Designing a minibinder against a bacterial flagellar protein

The target is a bacterial flagellar basal-body/hook protein C-terminal domain-containing protein.

Target sequence: MIMATTLDHAFKVNTSGIITQRVKMTTIAENLANLMTLKDEETGLPYQKKYVTFEATGDGVRVSDIGRSTDPFARYFDPAAPQSDENGYFYLPNVDMPSEMVNLKYTEVMFEVNSNAFKLTKQMYQTATELMK

Starting binder sequence: DDEFEEALDELLDKLKELRKYLKKFYKKKEKDDDDDEDEIETAAKAITKFIKVLKAIDKILDDIQ

All structures and binding outcomes here are computed predictions, not measurements.

True or false: mutating the starting binder's leucine 15 to isoleucine, leucine 22 to tyrosine, leucine 54 to proline and leucine 61 to methionine would favor binding. False; it is predicted to disfavor binding. Neither design can be placed reliably on the target, so contacts offer no explanation, though proline may disrupt the binder's second helix. The starting design remains the running best, the base for each new round.

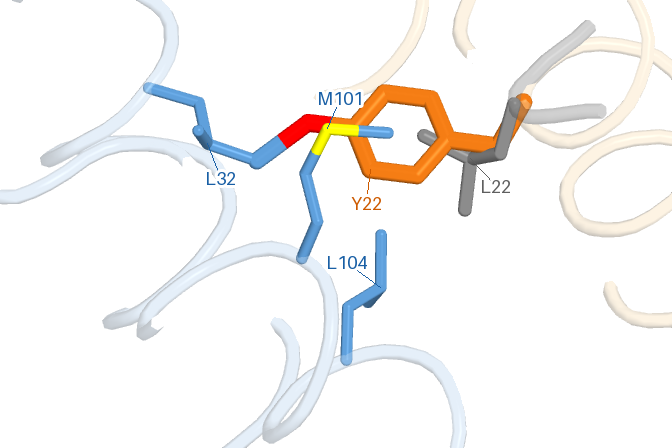
Leucine 22 to tyrosine, with the old binder overlaid on the new pose, showing the old side chain in gray, the new in orange and target Leu32, Met101 and Leu104 in blue. In every panel, a dashed line is a polar contact in that particular model; the text follows the consensus of the predictions, so the two can differ.

Is there any binding penalty from lysine 16 to tyrosine, lysine 23 to arginine and isoleucine 57 to glutamine? Yes, a penalty is predicted. The first helix loses a positive charge and the second a hydrophobic side chain, but their contacts are uncertain before and after.

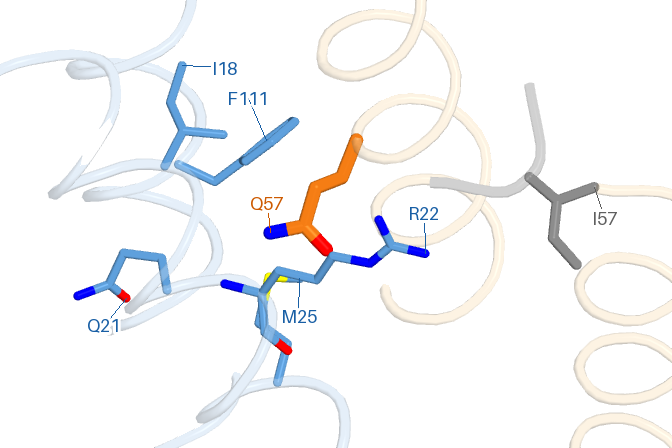
Isoleucine 57 to glutamine near target Arg22, Met25 and Phe111, with the old binder overlaid on the new pose.

True or false: a variant with glutamate 5 to lysine, leucine 8 to glutamate and tyrosine 26 to threonine would outperform the running best. False; it is expected to underperform. The mutations redistribute charge along the first helix and remove an aromatic ring, and still no dependable binding mode emerges.

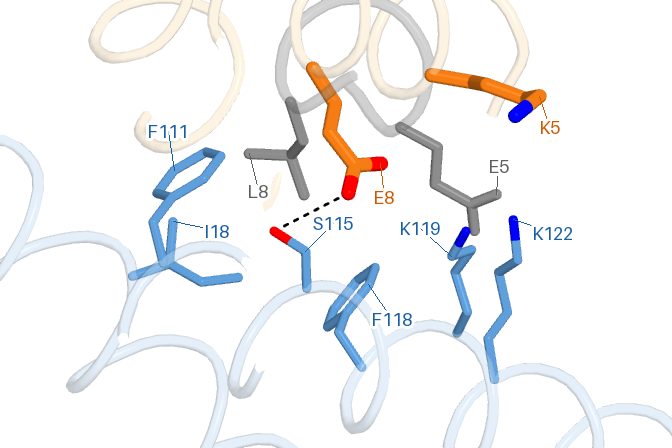
Leucine 8 to glutamate and glutamate 5 to lysine, with target Phe111, Ser115, Lys119 and Lys122.

Do glutamate 5 to asparagine, leucine 11 to alanine and arginine 19 to aspartate make a poorer binder? Yes, the modelled binding is poorer. Asparagine and aspartate are weak helix formers and may loosen the first helix, but the interface is too uncertain to interpret.

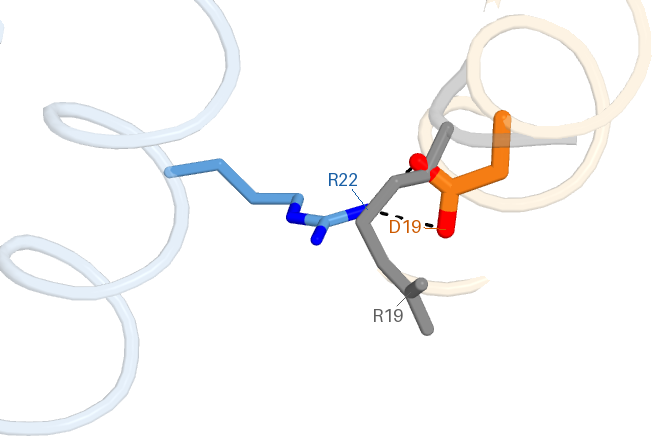
Arginine 19 to aspartate near target Arg22, with the old binder overlaid on the new pose.

With leucine 12 to arginine, lysine 16 to tyrosine and isoleucine 47 to tryptophan, would you call the binder stronger or weaker? Weaker, by prediction. Each helix gains a bulky ring, yet the binder finds no settled position, leaving the cause unclear.

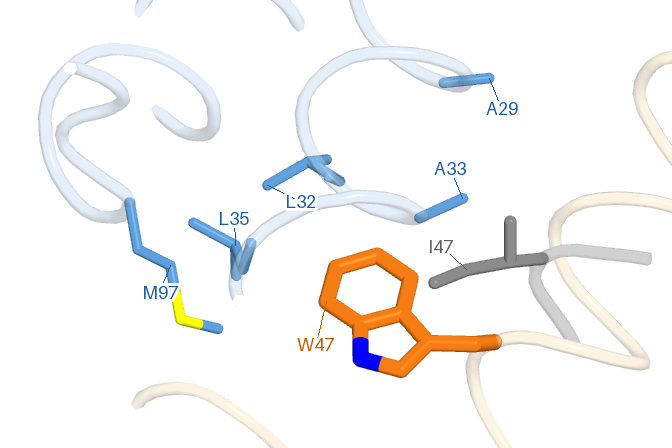
Isoleucine 47 to tryptophan, with target Ala29, Leu32, Ala33, Leu35 and Met97.

True or false: phenylalanine 4 to tyrosine, leucine 11 to phenylalanine and lysine 16 to asparagine would favor binding. False; computed binding worsens. The first helix gains a hydroxyl and a ring and loses a charge, with no trustworthy contacts to show which matters.

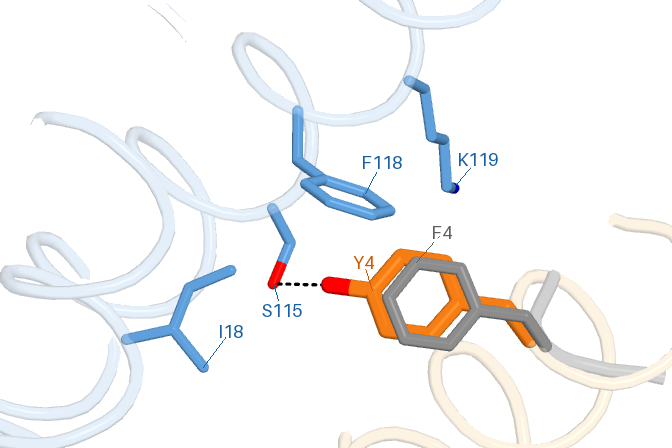
Phenylalanine 4 to tyrosine near target Ile18, Ser115, Phe118 and Lys119, with the old binder overlaid on the new pose.

Any penalty from lysine 16 to leucine, arginine 19 to tyrosine, phenylalanine 25 to leucine and isoleucine 47 to leucine? Yes, there is a predicted penalty. Trading first-helix charges for greasier side chains leaves the docking unresolved, and the starting design stays.

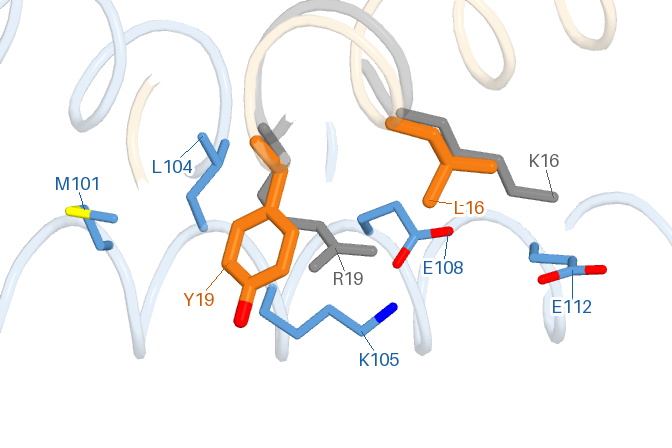
Arginine 19 to tyrosine and lysine 16 to leucine, with target Leu104, Lys105, Glu108 and Glu112.

True or false: a variant with tyrosine 26 to glutamine, alanine 43 to leucine and isoleucine 57 to methionine would outperform the running best. True, by a large predicted margin, and it becomes the running best. The binder now takes a well-defined position. On its first helix, Gln26 rests against target Met101. On its second, Leu43 grazes target Leu32 and Leu35, while Met57 packs against target Arg22 and Phe111. Flexible methionine may fit between the arginine's hydrocarbon stem and the aromatic ring better than branched isoleucine or the polar glutamine tried earlier, but the mutations arrive together and none can claim the gain alone.

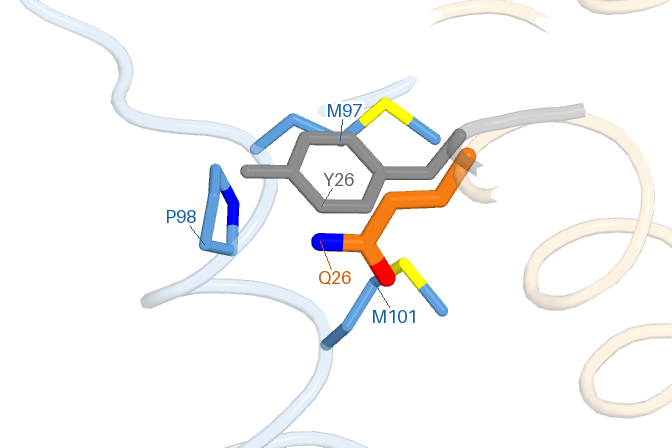
Tyrosine 26 to glutamine, with target Met97, Pro98 and Met101.

Is a variant with leucine 15 to phenylalanine, leucine 22 to methionine and isoleucine 64 to methionine a poorer binder? Yes, it is predicted to be far poorer, and its placement becomes uncertain. Beforehand, binder Leu15 nestles among target Met25, Leu104 and Glu108, binder Leu22 meets target Met97 and Met101, and binder Ile64 brushes target Thr15. A rigid ring may be too bulky for the space at position 15.

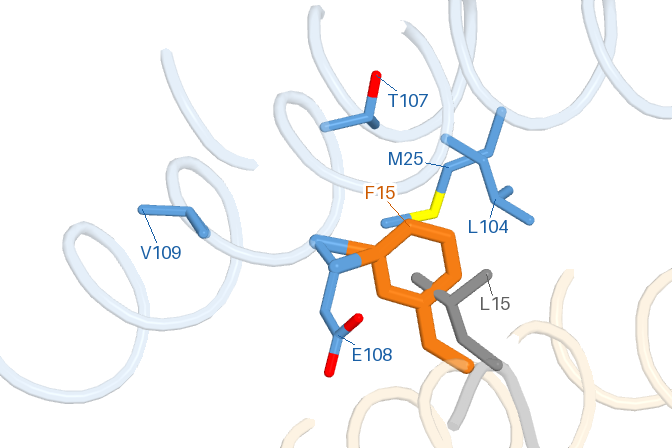
Leucine 15 to phenylalanine, with target Met25, Leu104, Thr107, Glu108 and Val109.

Would leucine 15 to glutamine, arginine 19 to glutamate and leucine 22 to alanine give a stronger or weaker binder? Much weaker in the prediction, with no reliable docking left. Binder Arg19 forms a salt bridge with target Glu108 in the running best, so glutamate likely turns attraction into repulsion. Losing both leucines also strips hydrophobic surface from the first helix.

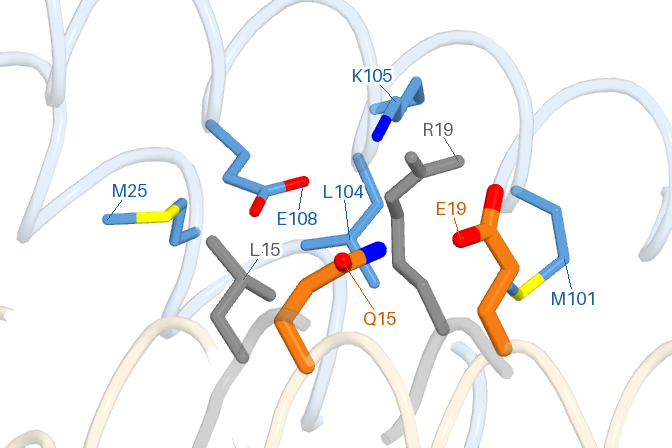
Leucine 15 to glutamine and arginine 19 to glutamate, with target Met25, Leu104, Lys105 and Glu108.

True or false: leucine 8 to isoleucine, lysine 16 to alanine and isoleucine 47 to phenylalanine would favor binding. False; they are predicted to disfavor it. Binder Phe47 keeps its predecessor's contacts with target Ala29, Leu32 and Ala33 and adds Leu104. However, binder position 8 loses target Ile18, and binder Ala16 gives up lysine's packing against target Glu108 and salt bridge to Glu112. Binder Asp2 also loses its bridge to target Lys122. These losses may outweigh the added packing.

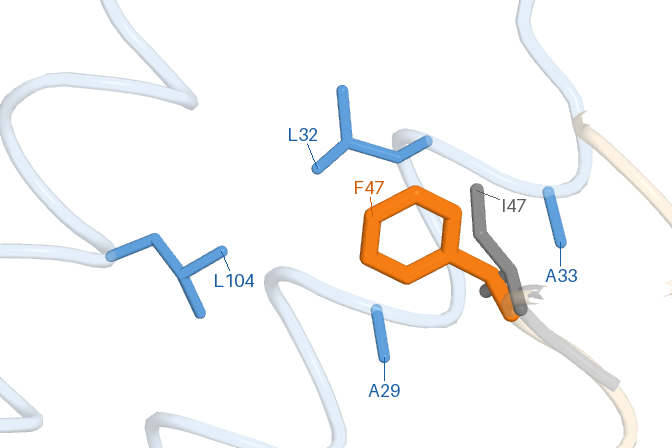
Isoleucine 47 to phenylalanine, with target Ala29, Leu32, Ala33 and Leu104.

Is there a cost to glutamate 5 to aspartate, leucine 15 to phenylalanine and leucine 54 to isoleucine? Yes, a large predicted one, and the interface is no longer well defined. In the running best, binder Glu5 pairs with target Lys122, and binder Leu54 lies against target Arg22, Met25 and Thr26. Phenylalanine at 15 again accompanies a collapse, strengthening the suspicion of crowding, although isoleucine's branching at 54 could also hurt.

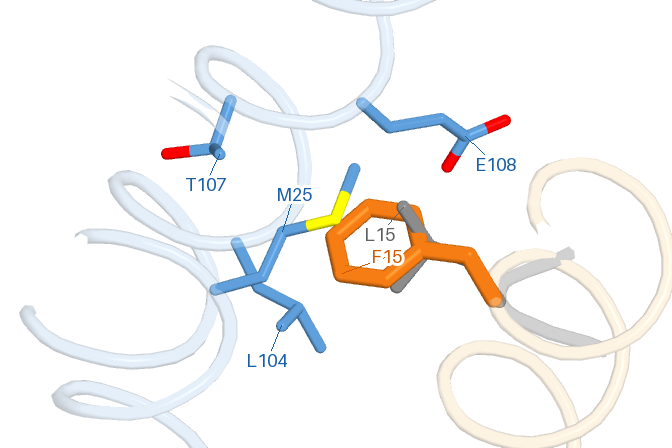
Leucine 15 to phenylalanine, with target Met25, Leu104, Thr107 and Glu108.

True or false: glutamate 5 to aspartate, leucine 22 to methionine, phenylalanine 25 to tyrosine and isoleucine 47 to valine would together outperform the running best. True; predicted binding improves, and all are carried forward. Binder Met22 keeps target Met97 and Met101 and adds Leu32, Glu100 and Leu104, suggesting that a longer, flexible chain suits this largely hydrophobic patch. Nearby, binder Leu18 gains target Leu32 and Leu104. Binder Asp5 bridges to target Lys119 instead of Lys122, binder Tyr25 stays on target Met97, and binder Val47 retains target Ala29 and Leu32 but not Ala33.

The gain comes despite lost salt bridges from binder Asp2 and Lys16. Since Asp5 and Met22 are tolerated here, their earlier companion Phe15 looks more likely to be at fault.

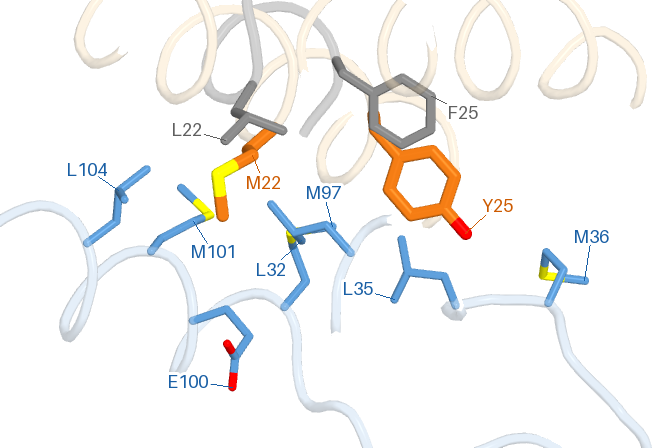
Leucine 22 to methionine and phenylalanine 25 to tyrosine, with target Leu32, Met97, Glu100, Met101 and Leu104.

Do aspartate 5 to glycine, glutamine 26 to glutamate and lysine 29 to asparagine make a poorer binder? Yes, far poorer as modelled, without a credible placement. Glycine removes the charge that pairs with target Lys119 and may fray the first helix. Binder Gln26 sits against nonpolar target Met97 and Pro98, where a charge may be unwelcome, while binder Lys29 only skims target Tyr76.

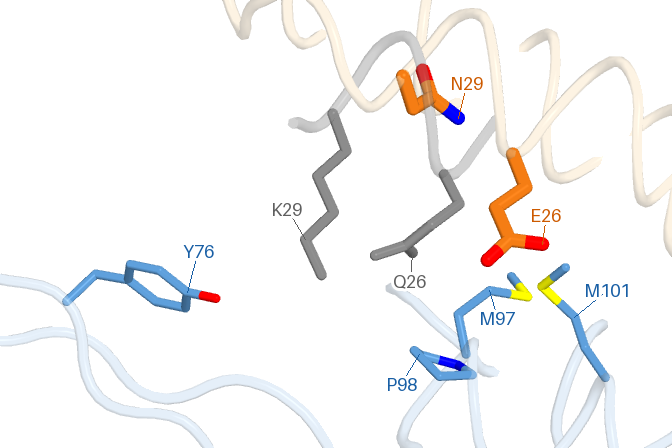
Glutamine 26 to glutamate and lysine 29 to asparagine, overlaid on the earlier pose near target Tyr76, Met97 and Pro98.

After tyrosine 25 to tryptophan, leucine 61 to proline and glutamine 65 to phenylalanine, is binding stronger or weaker? It is predicted to be much weaker. Binder Trp25 still meets target Met97, but binder Pro61 loses leucine's hold on target Ile18, Ile19 and Arg22, and the binder's terminal residue lets go of target Ile19. Proline lacks the backbone hydrogen that a helix uses for bonding, so it plausibly distorts the end of the second helix.

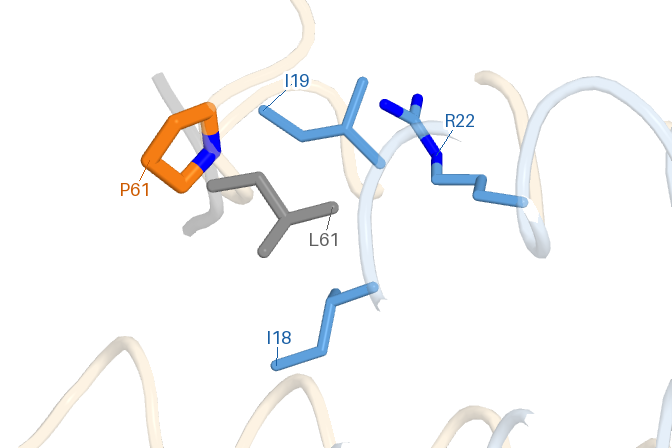
Leucine 61 to proline, with target Ile18, Ile19 and Arg22.

True or false: leucine 18 to alanine, leucine 54 to tyrosine and aspartate 58 to asparagine would favor binding. False; computed binding falls sharply and the docking becomes doubtful. Alanine may be too short to reach target Leu32 and Leu104, and tyrosine may crowd target Arg22 and Met25. Neutral asparagine cannot keep binder Asp58's salt bridge to target Arg22.

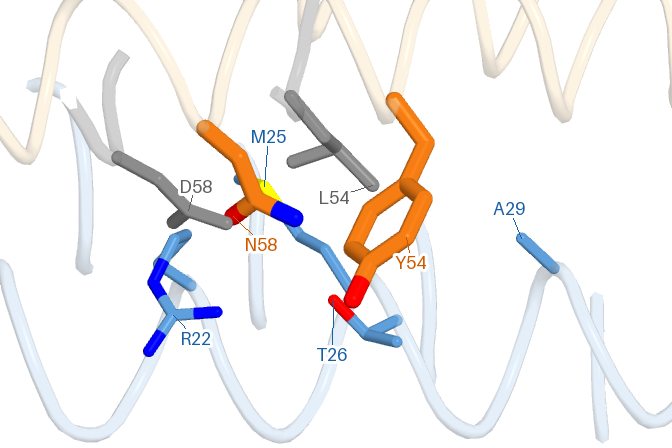
Leucine 54 to tyrosine and aspartate 58 to asparagine, overlaid on the earlier pose near target Arg22, Met25 and Thr26.

Any penalty from aspartate 1 to alanine, arginine 19 to histidine, lysine 23 to leucine and aspartate 58 to lysine? Yes, a heavy predicted penalty, with no dependable pose. In the running best, binder Asp1 just reaches target Lys122 and binder Lys23 lies on target Met101. The likelier trouble is at the salt bridges: short, mostly neutral histidine is a poor partner for target Glu108, and lysine at 58 would face the like charge of target Arg22.

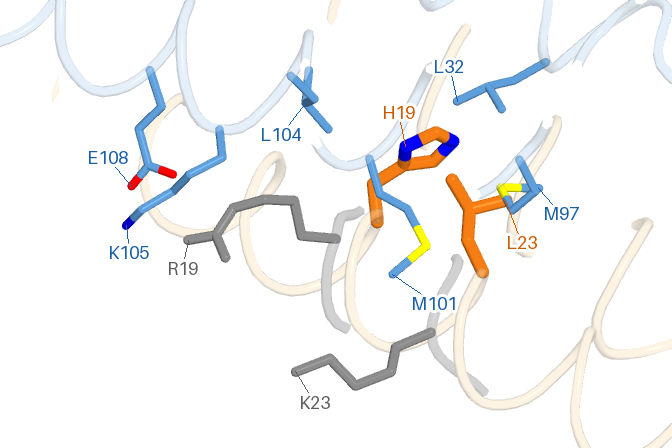
Arginine 19 to histidine and lysine 23 to leucine, overlaid on the earlier pose near target Met101, Lys105 and Glu108.

True or false: a variant with leucine 11 to serine, tyrosine 25 to histidine and glutamine 65 to threonine would outperform the running best. False; it is expected to fall far short. Binder Ser11 keeps target Phe111 but loses Met25, while binder His25 and Thr65 retain only glancing contact with target Met97 and Ile19, respectively. Binder Leu18 and Met22 lose packing too. The smaller side chains seem to loosen the fit, even though binder Lys16 regains its bridge to target Glu112.

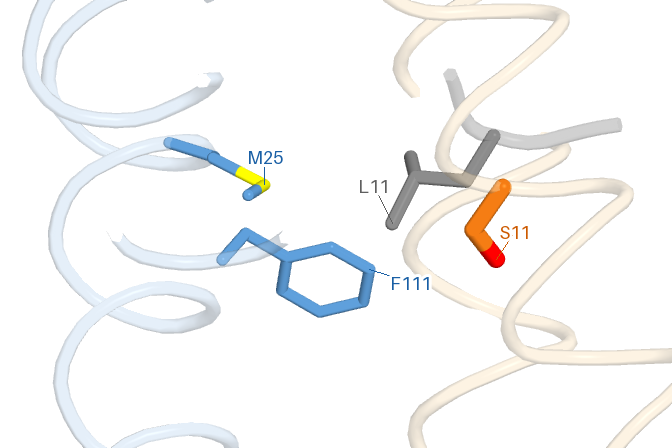
Leucine 11 to serine, with target Met25 and Phe111.

Is a variant with leucine 8 to glutamine, alanine 44 to serine and isoleucine 64 to methionine a poorer binder? No, it is predicted to be better, and it becomes the running best. Binder Gln8 exchanges packing against target Phe111 and Ser115 for a hydrogen bond to target Lys119, whose amine suits an amide oxygen. Binder Met64 meets target Phe118 as isoleucine does, and position 44 makes no lasting contact either way. The hydrogen bond may help offset packing lost here and at binder Arg19, but its effect is not isolated.

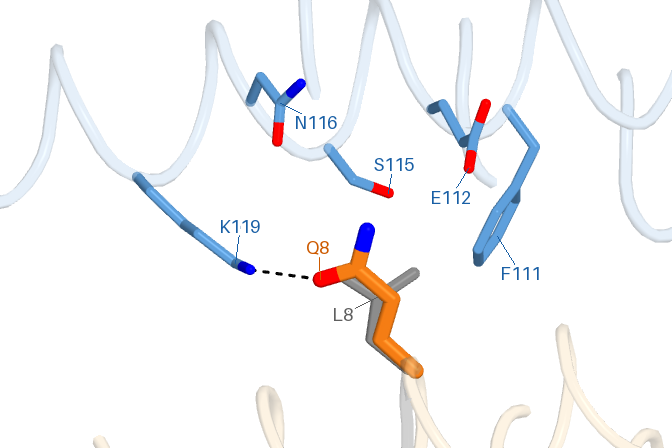
Leucine 8 to glutamine, with target Phe111, Ser115 and Lys119.

This design is the best overall, with a confidently modelled interface and far better predicted binding than the start.

Final binder sequence: DDEFDEAQDELLDKLKELRKYMKKYQKKKEKDDDDDEDEIETLSKAVTKFIKVLKAMDKILDDMQ

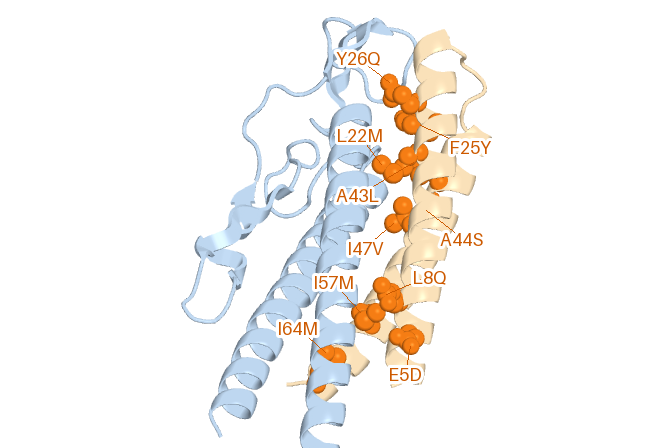
The final complex, with the target in pale blue, the binder in pale orange and side chains that differ from the start as orange spheres.

The predictions favor a broad hydrophobic face spread over both binder helices. On the first, Leu11, Leu15, Leu18 and a flexible Met22 cover target Met25, Leu32, Met97, Met101, Leu104 and Phe111. Aromatic binder Phe4 and Tyr25 extend that face to target Ile18 and Leu35, and an uncharged binder Gln26 meets target Met97 and Pro98. On the second, Val47, Phe50, Ile51 and Leu54 line the target helix from Met25 to Ala33, while binder Met57, Leu61 and Met64 reach target Phe111, Ile19 and Phe118, respectively.

Around this face, they favor matched polar partners: binder Asp5 and Gln8 for target Lys119, binder Arg19 for target Glu108, and binder Asp58 for target Arg22. Because every round combines mutations, the warnings are inferences. The predictions argue against proline in the second helix, aromatic bulk at binder positions 15, 47 and 54, small side chains at 11, 18 and 22, and removing or reversing the charges at 19 and 58.